# Nanobody substitutions against ribosomal protein uS17

The target was small ribosomal subunit protein uS17 from a Candidatus Helarchaeota archaeon, possibly a single domain of it.

Target sequence: MVRDIGFEVEAPRKECDDPHCPFHGTLPLRGRIFNGIVIRQRMSDACVVRRDFLRYIPKYNRYERQHSNINCHVSPCIEISAGDAVKIAECRPISKTISFAVVELIESE

Starting nanobody, numbered sequentially along the chain: QVQLVESGGALVQPGGSLRLSCAASGFTISNKLIRWYRQAPGKEREWVAGMLDDDDMISYEDSVKGRFTISRDDARNTVYLQMNSLKPEDTAVYYCNVKSRNDYWGQGTQVTVSS

Predicted structure:
Amino acid sequence: MVRDIGFEVEAPRKECDDPHCPFHGTLPLRGRIFNGIVIRQRMSDACVVRRDFLRYIPKYNRYERQHSNINCHVSPCIEISAGDAVKIAECRPISKTISFAVVELIESE
Amino acid sequence: QVQLVESGGALVQPGGSLRLSCAASGFTISNKLIRWYRQAPGKEREWVAGMLDDDDMISYEDSVKGRFTISRDDARNTVYLQMNSLKPEDTAVYYCNVKSRNDYWGQGTQVTVSS
């Protein structure tokens, strides 16, 4: 069974028993949503997602490249590897370093 | 039919630069995730760089960050990888990839960094 997570995303086709899965467990998602690219998988249930972006700096009238690395929970129903584009959503802290979960692999049309 | 063709691989000295190209035909690369992978002899293929759009969906494997730049020219339906400050460790066959529901792969282009 796949629950409605409150975002317009494509639900995974696999099922899983992960209690922290947004779709098959009970993890509530709230807060910010970001897109990024997986730069590495840590264990079977976590990954690092990076966002590189430009930030306008009004004081200097120019753009500056910035980035953030976000540790994310990933449930078994969503298979990821380095190089995948993903959507991540903020959740309650699952651990000291993880407060985001992967909700979707981003596929272009 | 779908085709990706890489070019630009060469023998180059350490510290040198190369620009790889990947021409797509049979589909458009617009709004698609473009990626570069490489495979050294006896090793598994590894992800190098990925790009979905120019602004906020670009990432690099740590060992190439700051040296390699992925880019795209959607009007020419072509993907690029600018490789600077090349090291012998960068020696590999480089593969272009475009992600859709199925992965599309090119045949690869050999890059050799040696004195």

All structures and changes in binding described here were computational predictions, and none was checked by experiment.

## Trial 1

Together, p.Asp55Tyr, p.Asp56Gly, p.Ile58Tyr and p.Ser59Gly in CDR2 gave a predicted gain. The two aspartates and the isoleucine had only grazed the target. Now the backbone of Tyr55 hydrogen-bonded to target Arg65, while Tyr58 lay against target Arg50 and hydrogen-bonded to it through both backbone and side chain. Tyrosine suits arginine, offering a flat ring and a polar tip.

Both glycines made little contact, so position 59 gave up its packing on target Ile37. Binder Lys65 also lost a like-charge approach to target Arg50. No single substitution could be credited, and all four were carried forward.

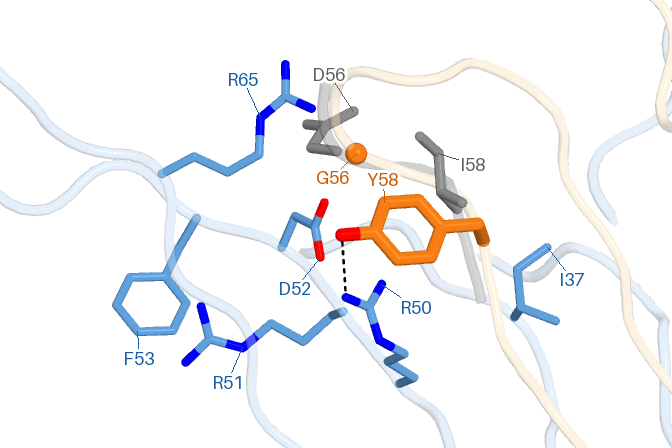
The sites of p.Ile58Tyr and p.Asp56Gly near target Ile37, Arg50, Asp52 and Arg65, with old side chains gray, new ones orange and target residues blue. These views use one predicted model apiece and draw its polar contacts as dashes; only those that persist from model to model count as bonds in the text.

## Trial 2

The combination of p.Tyr55Trp, p.Gly56Trp, p.Lys99His and p.Ser100His was predicted to be tolerated, without advantage. Trp55 traded the backbone bond to target Arg65 for packing, and Trp56 covered target Asp52, Phe53 and Leu54. In CDR3, His99 bonded to target Glu107 instead of Ser108, while His100 reached the backbone of target Ser108 and rested on Glu109. The extra contact brought no net benefit, and the set was dropped.

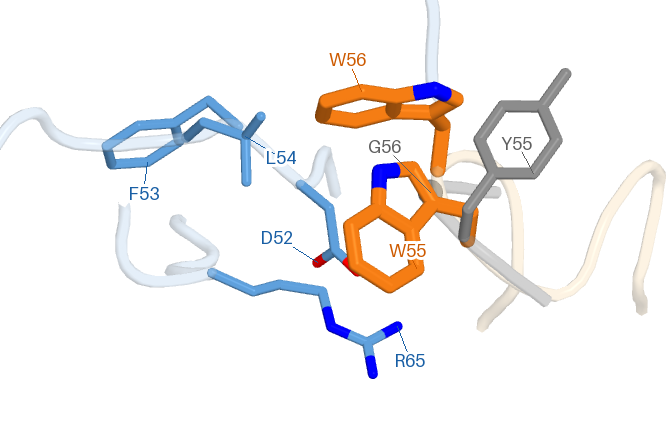
A view of p.Gly56Trp and p.Tyr55Trp with target Asp52, Phe53, Leu54 and Arg65.

## Trial 3

With p.Leu33Tyr, p.Tyr58Ile and p.Lys99Arg, the modelled interaction stayed about as strong. In CDR1, where leucine had hardly reached the target, Tyr33 packed against target Ile37, Gly83, Asp84 and Ala85 and bonded to the Gly83 backbone. Arg99 preserved the backbone bond to target Ser108. However, Ile58 lost the hold on target Arg50, and Tyr55 its bond to target Arg65. These effects may have cancelled, and none of the substitutions was kept.

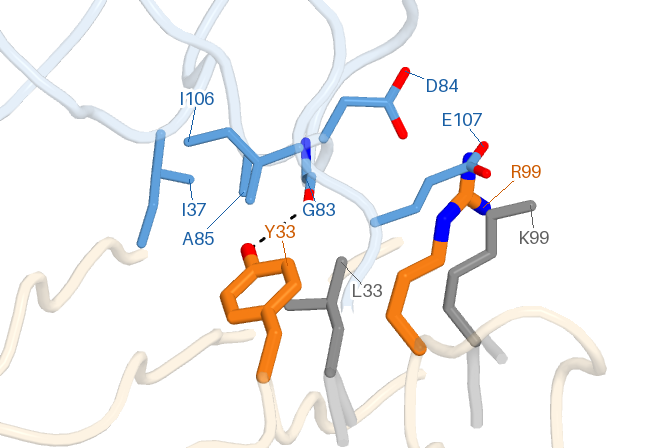
The substitutions p.Leu33Tyr and p.Lys99Arg, drawn with target Ile37, Gly83, Asp84, Ala85 and Glu107.

## Trial 4

Introducing p.Asp54Thr, p.Gly56Tyr and p.Tyr58Trp was computed to be neutral. Thr54 lacked the backbone bond that Asp54 had made to target Arg65, and Trp58 packed on target Asp52 in place of Arg50. Tyr56 added a backbone-to-backbone hydrogen bond with target Asp52. CDR2 appeared to have exchanged one set of contacts for a comparable one, so the best design so far stood.

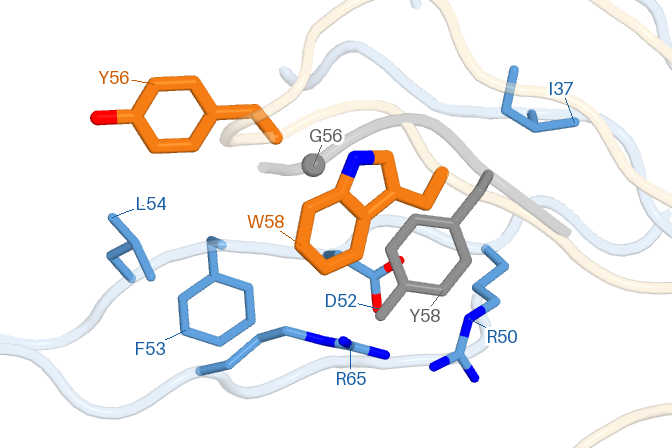
Close-up of p.Tyr58Trp and p.Gly56Tyr beside target Arg50, Asp52 and Arg65.

## Trial 5

The pair p.Tyr55Leu and p.Gly59Tyr was predicted to be severely damaging and was discarded. The variant could not be placed reliably on the target, so its contacts were unknown. Gly59 had sat close to target Ile37, Ile39 and Arg50, where a tyrosine ring may not have fitted, although the loss of the ring at 55 could also have contributed.

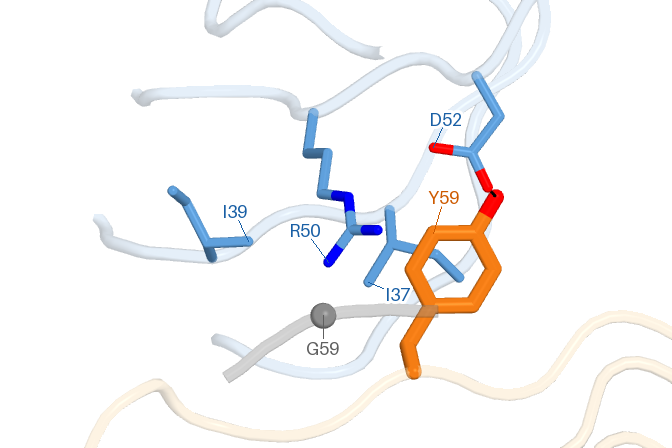
The site of p.Gly59Tyr with target Ile37, Ile39, Arg50 and Asp52.

## Trial 6

Pairing p.Ile34Leu with p.Gly56Phe left the modelled interface no better and no worse. Neither residue at CDR1 position 34 touched the target consistently. Phe56 made packing contacts with target Asp52 and Leu54 that glycine could not, but Tyr55 lost its backbone bond to target Arg65. Again a ring at 56 was accommodated without net benefit, and the pair was set aside.

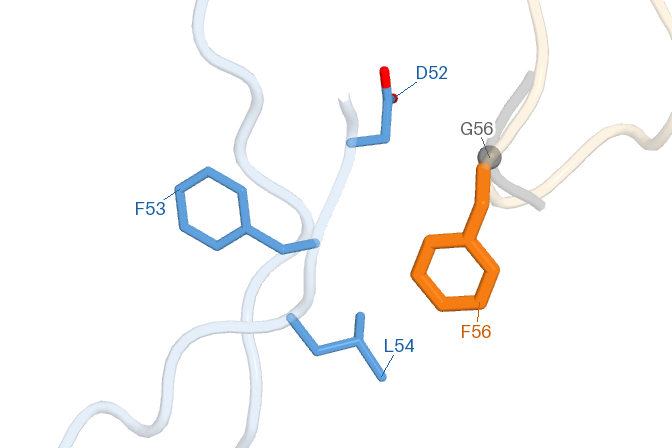
A view of p.Gly56Phe against target Asp52, Phe53 and Leu54.

## Trial 7

A predicted loss followed p.Met57Asn, p.Tyr58Asp, p.Lys99His and p.Ser100Trp. Met57 had lain across target Asn35, Gly36 and Ala85, whereas Asn57 bonded to the backbone of target Asp52. Asp58 formed a salt bridge with target Arg50 and backbone bonds to Arg50 and Asp52, but brought its charge close to that same aspartate.

His99 shifted from target Ser108 to Glu107, Trp100 packed on Ser108, and binder Leu52 met target Ile37. These additions apparently could not offset the lost methionine and tyrosine packing or the repulsion. The variant was not retained.

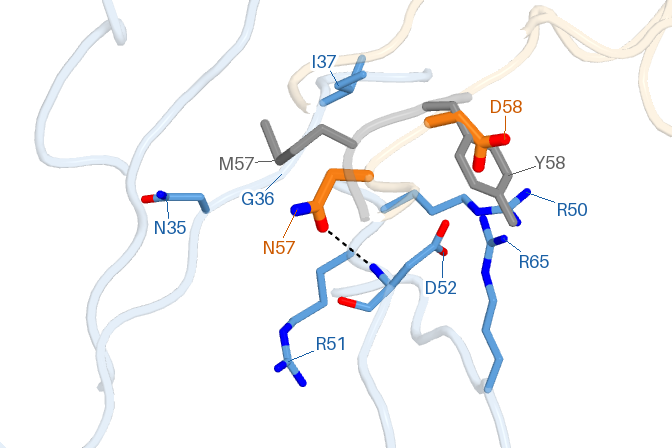
The substitutions p.Met57Asn and p.Tyr58Asp near target Asn35, Gly36, Arg50 and Asp52.

## Trial 8

The aromatic exchanges p.Tyr55Phe and p.Tyr58Trp were predicted to be tolerated. Phe55 lost the backbone bond to target Arg65 and only brushed the surface. Trp58 kept the backbone bond to target Arg50, packed against Arg50, Asp52 and Arg65, and hydrogen-bonded to Asp52. The larger ring may have compensated for its neighbor, but with no overall gain both tyrosines stayed.

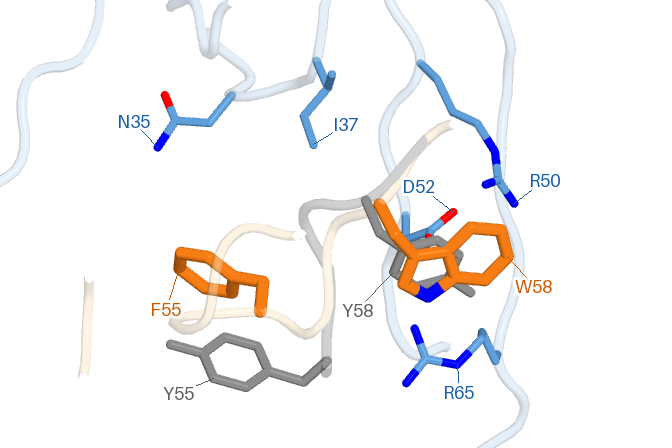
Close-up of p.Tyr58Trp and p.Tyr55Phe with target Asn35, Arg50, Asp52 and Arg65.

## Trial 9

After p.Asp54Ala and p.Tyr58Ile, predicted binding was essentially unchanged. Ala54 lost the backbone bond to target Arg65, and Ile58 retained only the backbone bond to target Arg50. This suggested that the tyrosine side chain at 58 was less essential than its contacts implied. The best design so far remained that of trial 1.

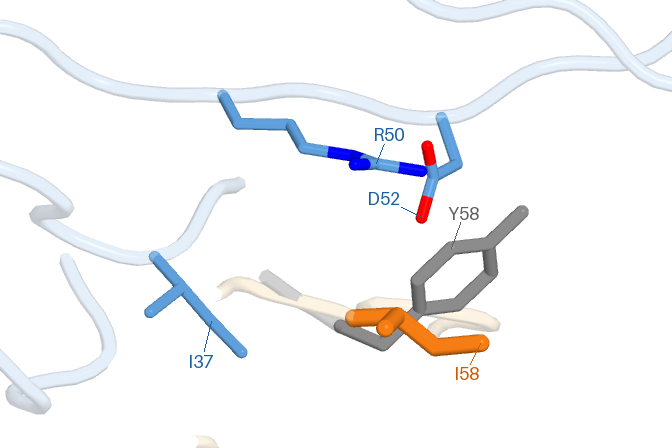
The site of p.Tyr58Ile with target Ile37, Arg50 and Asp52.

## Trial 10

The CDR2 pair p.Leu52Phe and p.Asp53Glu was computed to be favorable. Leu52 had made no lasting contact, but Phe52 reached target Ala85, Ile106 and Ser108. Position 53 stayed off the target with either acid.

Nearby, Tyr55 exchanged its bond to target Arg65 for packing on target Asn35 and Ile106, Met57 left target Ala85, and binder Lys32 bonded to the backbone of target Glu109. Better coverage of the nonpolar Ala85 and Ile106 patch was the likeliest explanation, though Phe52 was not tested alone. Both substitutions were carried forward.

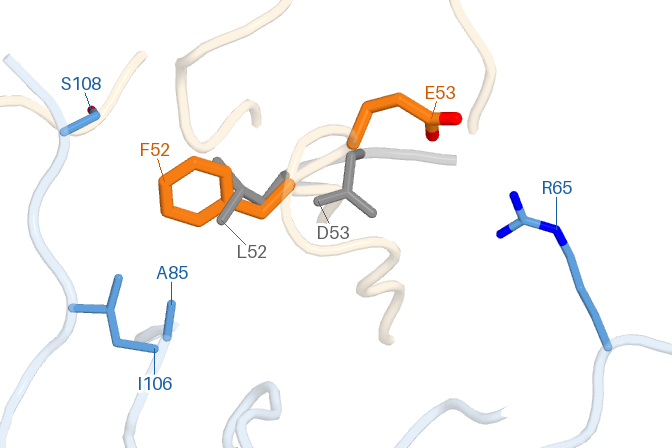
A view of p.Leu52Phe and p.Asp53Glu with target Arg65, Ala85, Ile106 and Ser108.

## Trial 11

The modelled interface improved with p.Ile34Leu, p.Asp54Ala and p.Lys99Glu. Positions 34 and 54 had no persistent target contact before or after. Lys99 had offered only a backbone bond to target Ser108. Glu99 kept it, added hydrogen bonds to that serine's backbone and side chain, and packed on target Glu107.

Charge alone would have argued for lysine beside Glu107, but well-placed hydrogen bonds plausibly outweighed the repulsion. Indirect effects from the other two substitutions remained possible, and all three joined the best design so far.

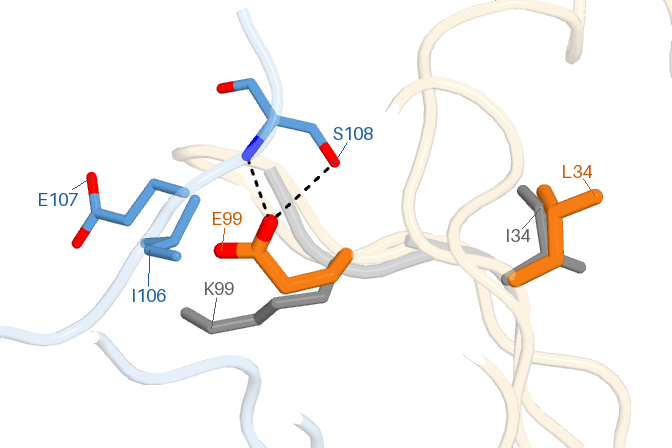
The substitutions p.Lys99Glu and p.Ile34Leu, drawn with target Ile106, Glu107 and Ser108.

## Trial 12

With p.Tyr58Ile and p.Glu99Lys, the modelled interaction got weaker. Tyr58 had by now been making backbone bonds to target Arg50 and Asp52, and Ile58 kept only the former. Lys99 fell back to just its backbone bond with target Ser108. Met57 regained target Ala85, but binder Lys65 again approached the like-charged target Arg50. Since Ile58 had been tolerated earlier, losing glutamate was the more probable cause. Neither substitution was kept.

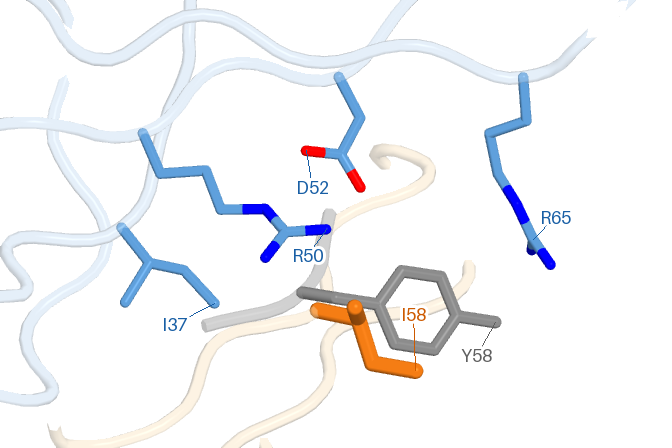
Close-up of p.Tyr58Ile near target Ile37, Arg50, Asp52 and Arg65.

## Trial 13

Combining p.Asn31Ser, p.Phe52Val, p.Tyr55Phe and p.Tyr58Asp produced a large predicted loss. No trustworthy binding geometry emerged, and the set was dropped. Asn31 in CDR1 had been peripheral, but Phe52 had packed on target Ala85 and Tyr55 on target Asn35 and Ile106. Valine may have been too short to cover its patch, and Asp58 may have been repelled by target Asp52. The individual effects could not be separated.

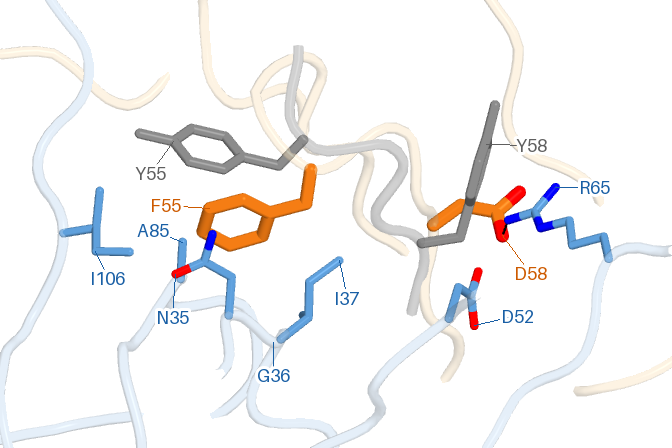
The sites of p.Tyr58Asp and p.Tyr55Phe with target Asn35, Asp52, Arg65 and Ile106.

## Trial 14

The set p.Met57Ile, p.Glu99His and p.Ser100Ala was computed to be unfavorable. Ile57 packed on target Asn35, Gly36 and Ile37 as methionine had, and Ala100 made only glancing contact where serine had no stable partner. His99 bonded to target Glu107 and kept the backbone bond to Ser108, but lacked glutamate's additional bonds to that serine.

Phe52 gained packing on target Glu107, while Tyr58 lost its bond to target Asp52. The thinner hydrogen bonding probably explained the decline, and the variant was discarded.

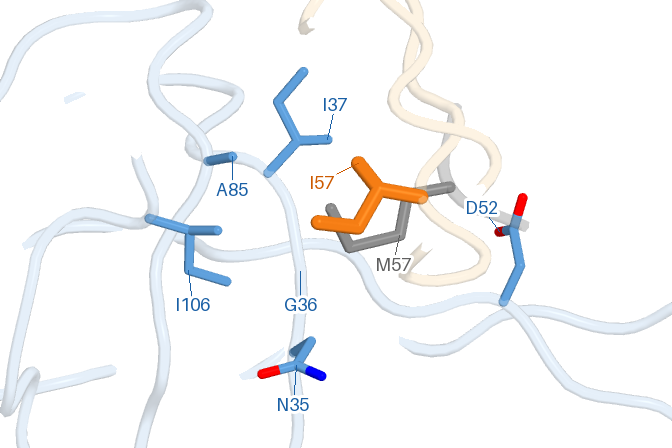
A view of p.Met57Ile over target Asn35, Gly36 and Ile37.

## Trial 15

The modelled interface deteriorated sharply with p.Asn31Lys and p.Met57Lys. The complex could not be modelled with confidence, and neither lysine was kept. Asn31 had only skirted target Ser108 and Glu109, whereas Met57 had rested on target Asn35, Gly36 and Ile37. Burying a charge against that uncharged strand seemed the likelier problem.

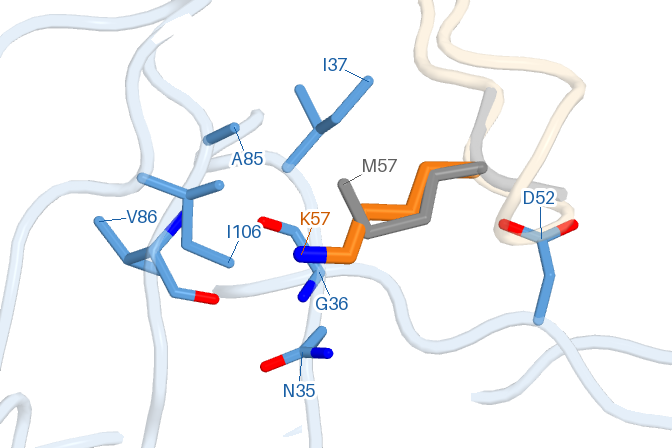
The p.Met57Lys variant laid onto the earlier design's pose, with target Asn35, Gly36, Ile37 and Ala85.

## Trial 16

Together, p.Gly56Ile and p.Gly59Ser were predicted to be strongly damaging. The contacts did not explain this: Ile56 grazed target Asp52 and Arg65 as glycine had, and Ser59 regained packing on target Ile37. Position 56 had accepted aromatic rings earlier, so bulk alone was an unlikely cause. Branched isoleucine may have strained the loop, or serine may have hindered close approach. Both glycines stayed.

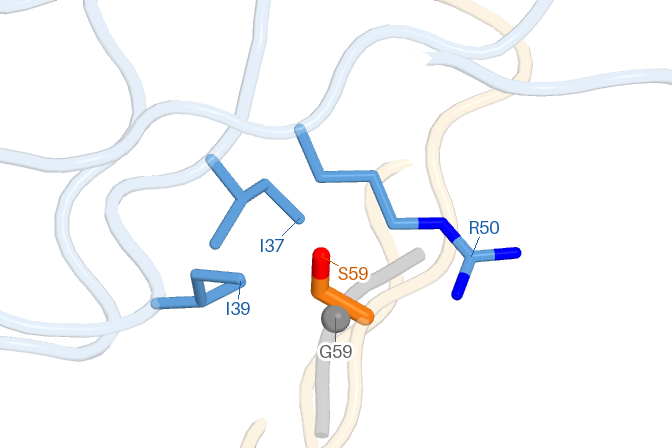
Close-up of p.Gly59Ser beside target Ile37, Ile39 and Arg50.

## Trial 17

With p.Leu33Ala, p.Tyr58Arg and p.Glu99Leu, the modelled interaction got much weaker. Ala33 lost the backbone bond that Leu33 had by then formed with target Ser108, and Leu99 kept only its backbone bond to that serine. Arg58 preserved the backbone bonds to target Arg50 and Asp52 but placed a positive charge near target Arg65. A looser hold on Ser108 and the new repulsion could both have contributed, and the set was not retained.

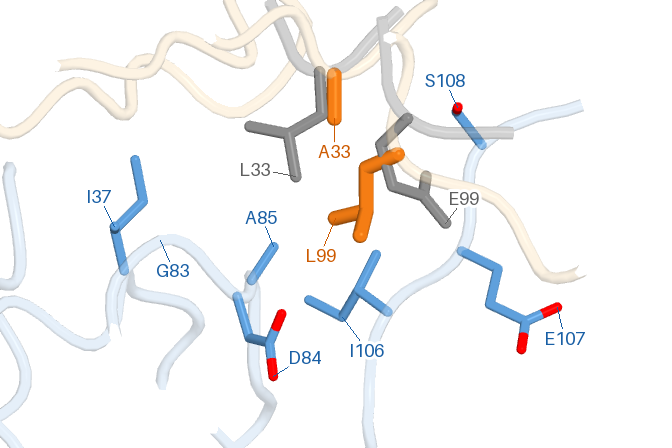
The substitutions p.Glu99Leu and p.Leu33Ala with target Ile37, Ala85, Glu107 and Ser108.

## The best design

The design from trial 11 was best overall, with a confidently modelled interface and a large predicted gain over the start. It accumulated the substitutions of trials 1, 10 and 11.

Final sequence: QVQLVESGGALVQPGGSLRLSCAASGFTISNKLLRWYRQAPGKEREWVAGMFEAYGMYGYEDSVKGRFTISRDDARNTVYLQMNSLKPEDTAVYYCNVESRNDYWGQGTQVTVSS

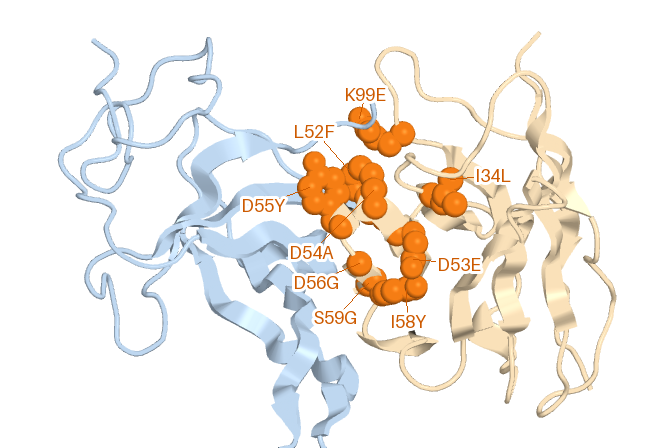
The whole final complex, with the target pale blue, the binder pale orange and side chains that differ from the start as orange spheres.

## What the predictions favored

The modelled interface rested partly on binder residues that were never varied. Trp47 packed on target Ile37, Ile39, Ala82 and Gly83, while Arg35 and Asp62 formed salt bridges with target Asp84 and Arg40, respectively. Binder Lys65 bonded to target His67.

In CDR2, the predictions favored Phe52 on target Ala85, Tyr55 on target Asn35 and Ile106, and nonpolar Met57 along target Asn35 to Ile37. Position 58 supplied backbone bonds to target Arg50 and Asp52 and accepted tyrosine, tryptophan or, in earlier designs, isoleucine. Glycine was the safest choice at 56 and 59. At the target's C-terminal end, the preference was for Glu99 hydrogen-bonding to Ser108, supported by binder Lys32 and the Leu33 backbone.

Predicted losses accompanied replacing Met57 or Glu99, shrinking Phe52, putting either charge at 58, or adding a side chain back at 59. Because substitutions always came in groups, these preferences remained inferences.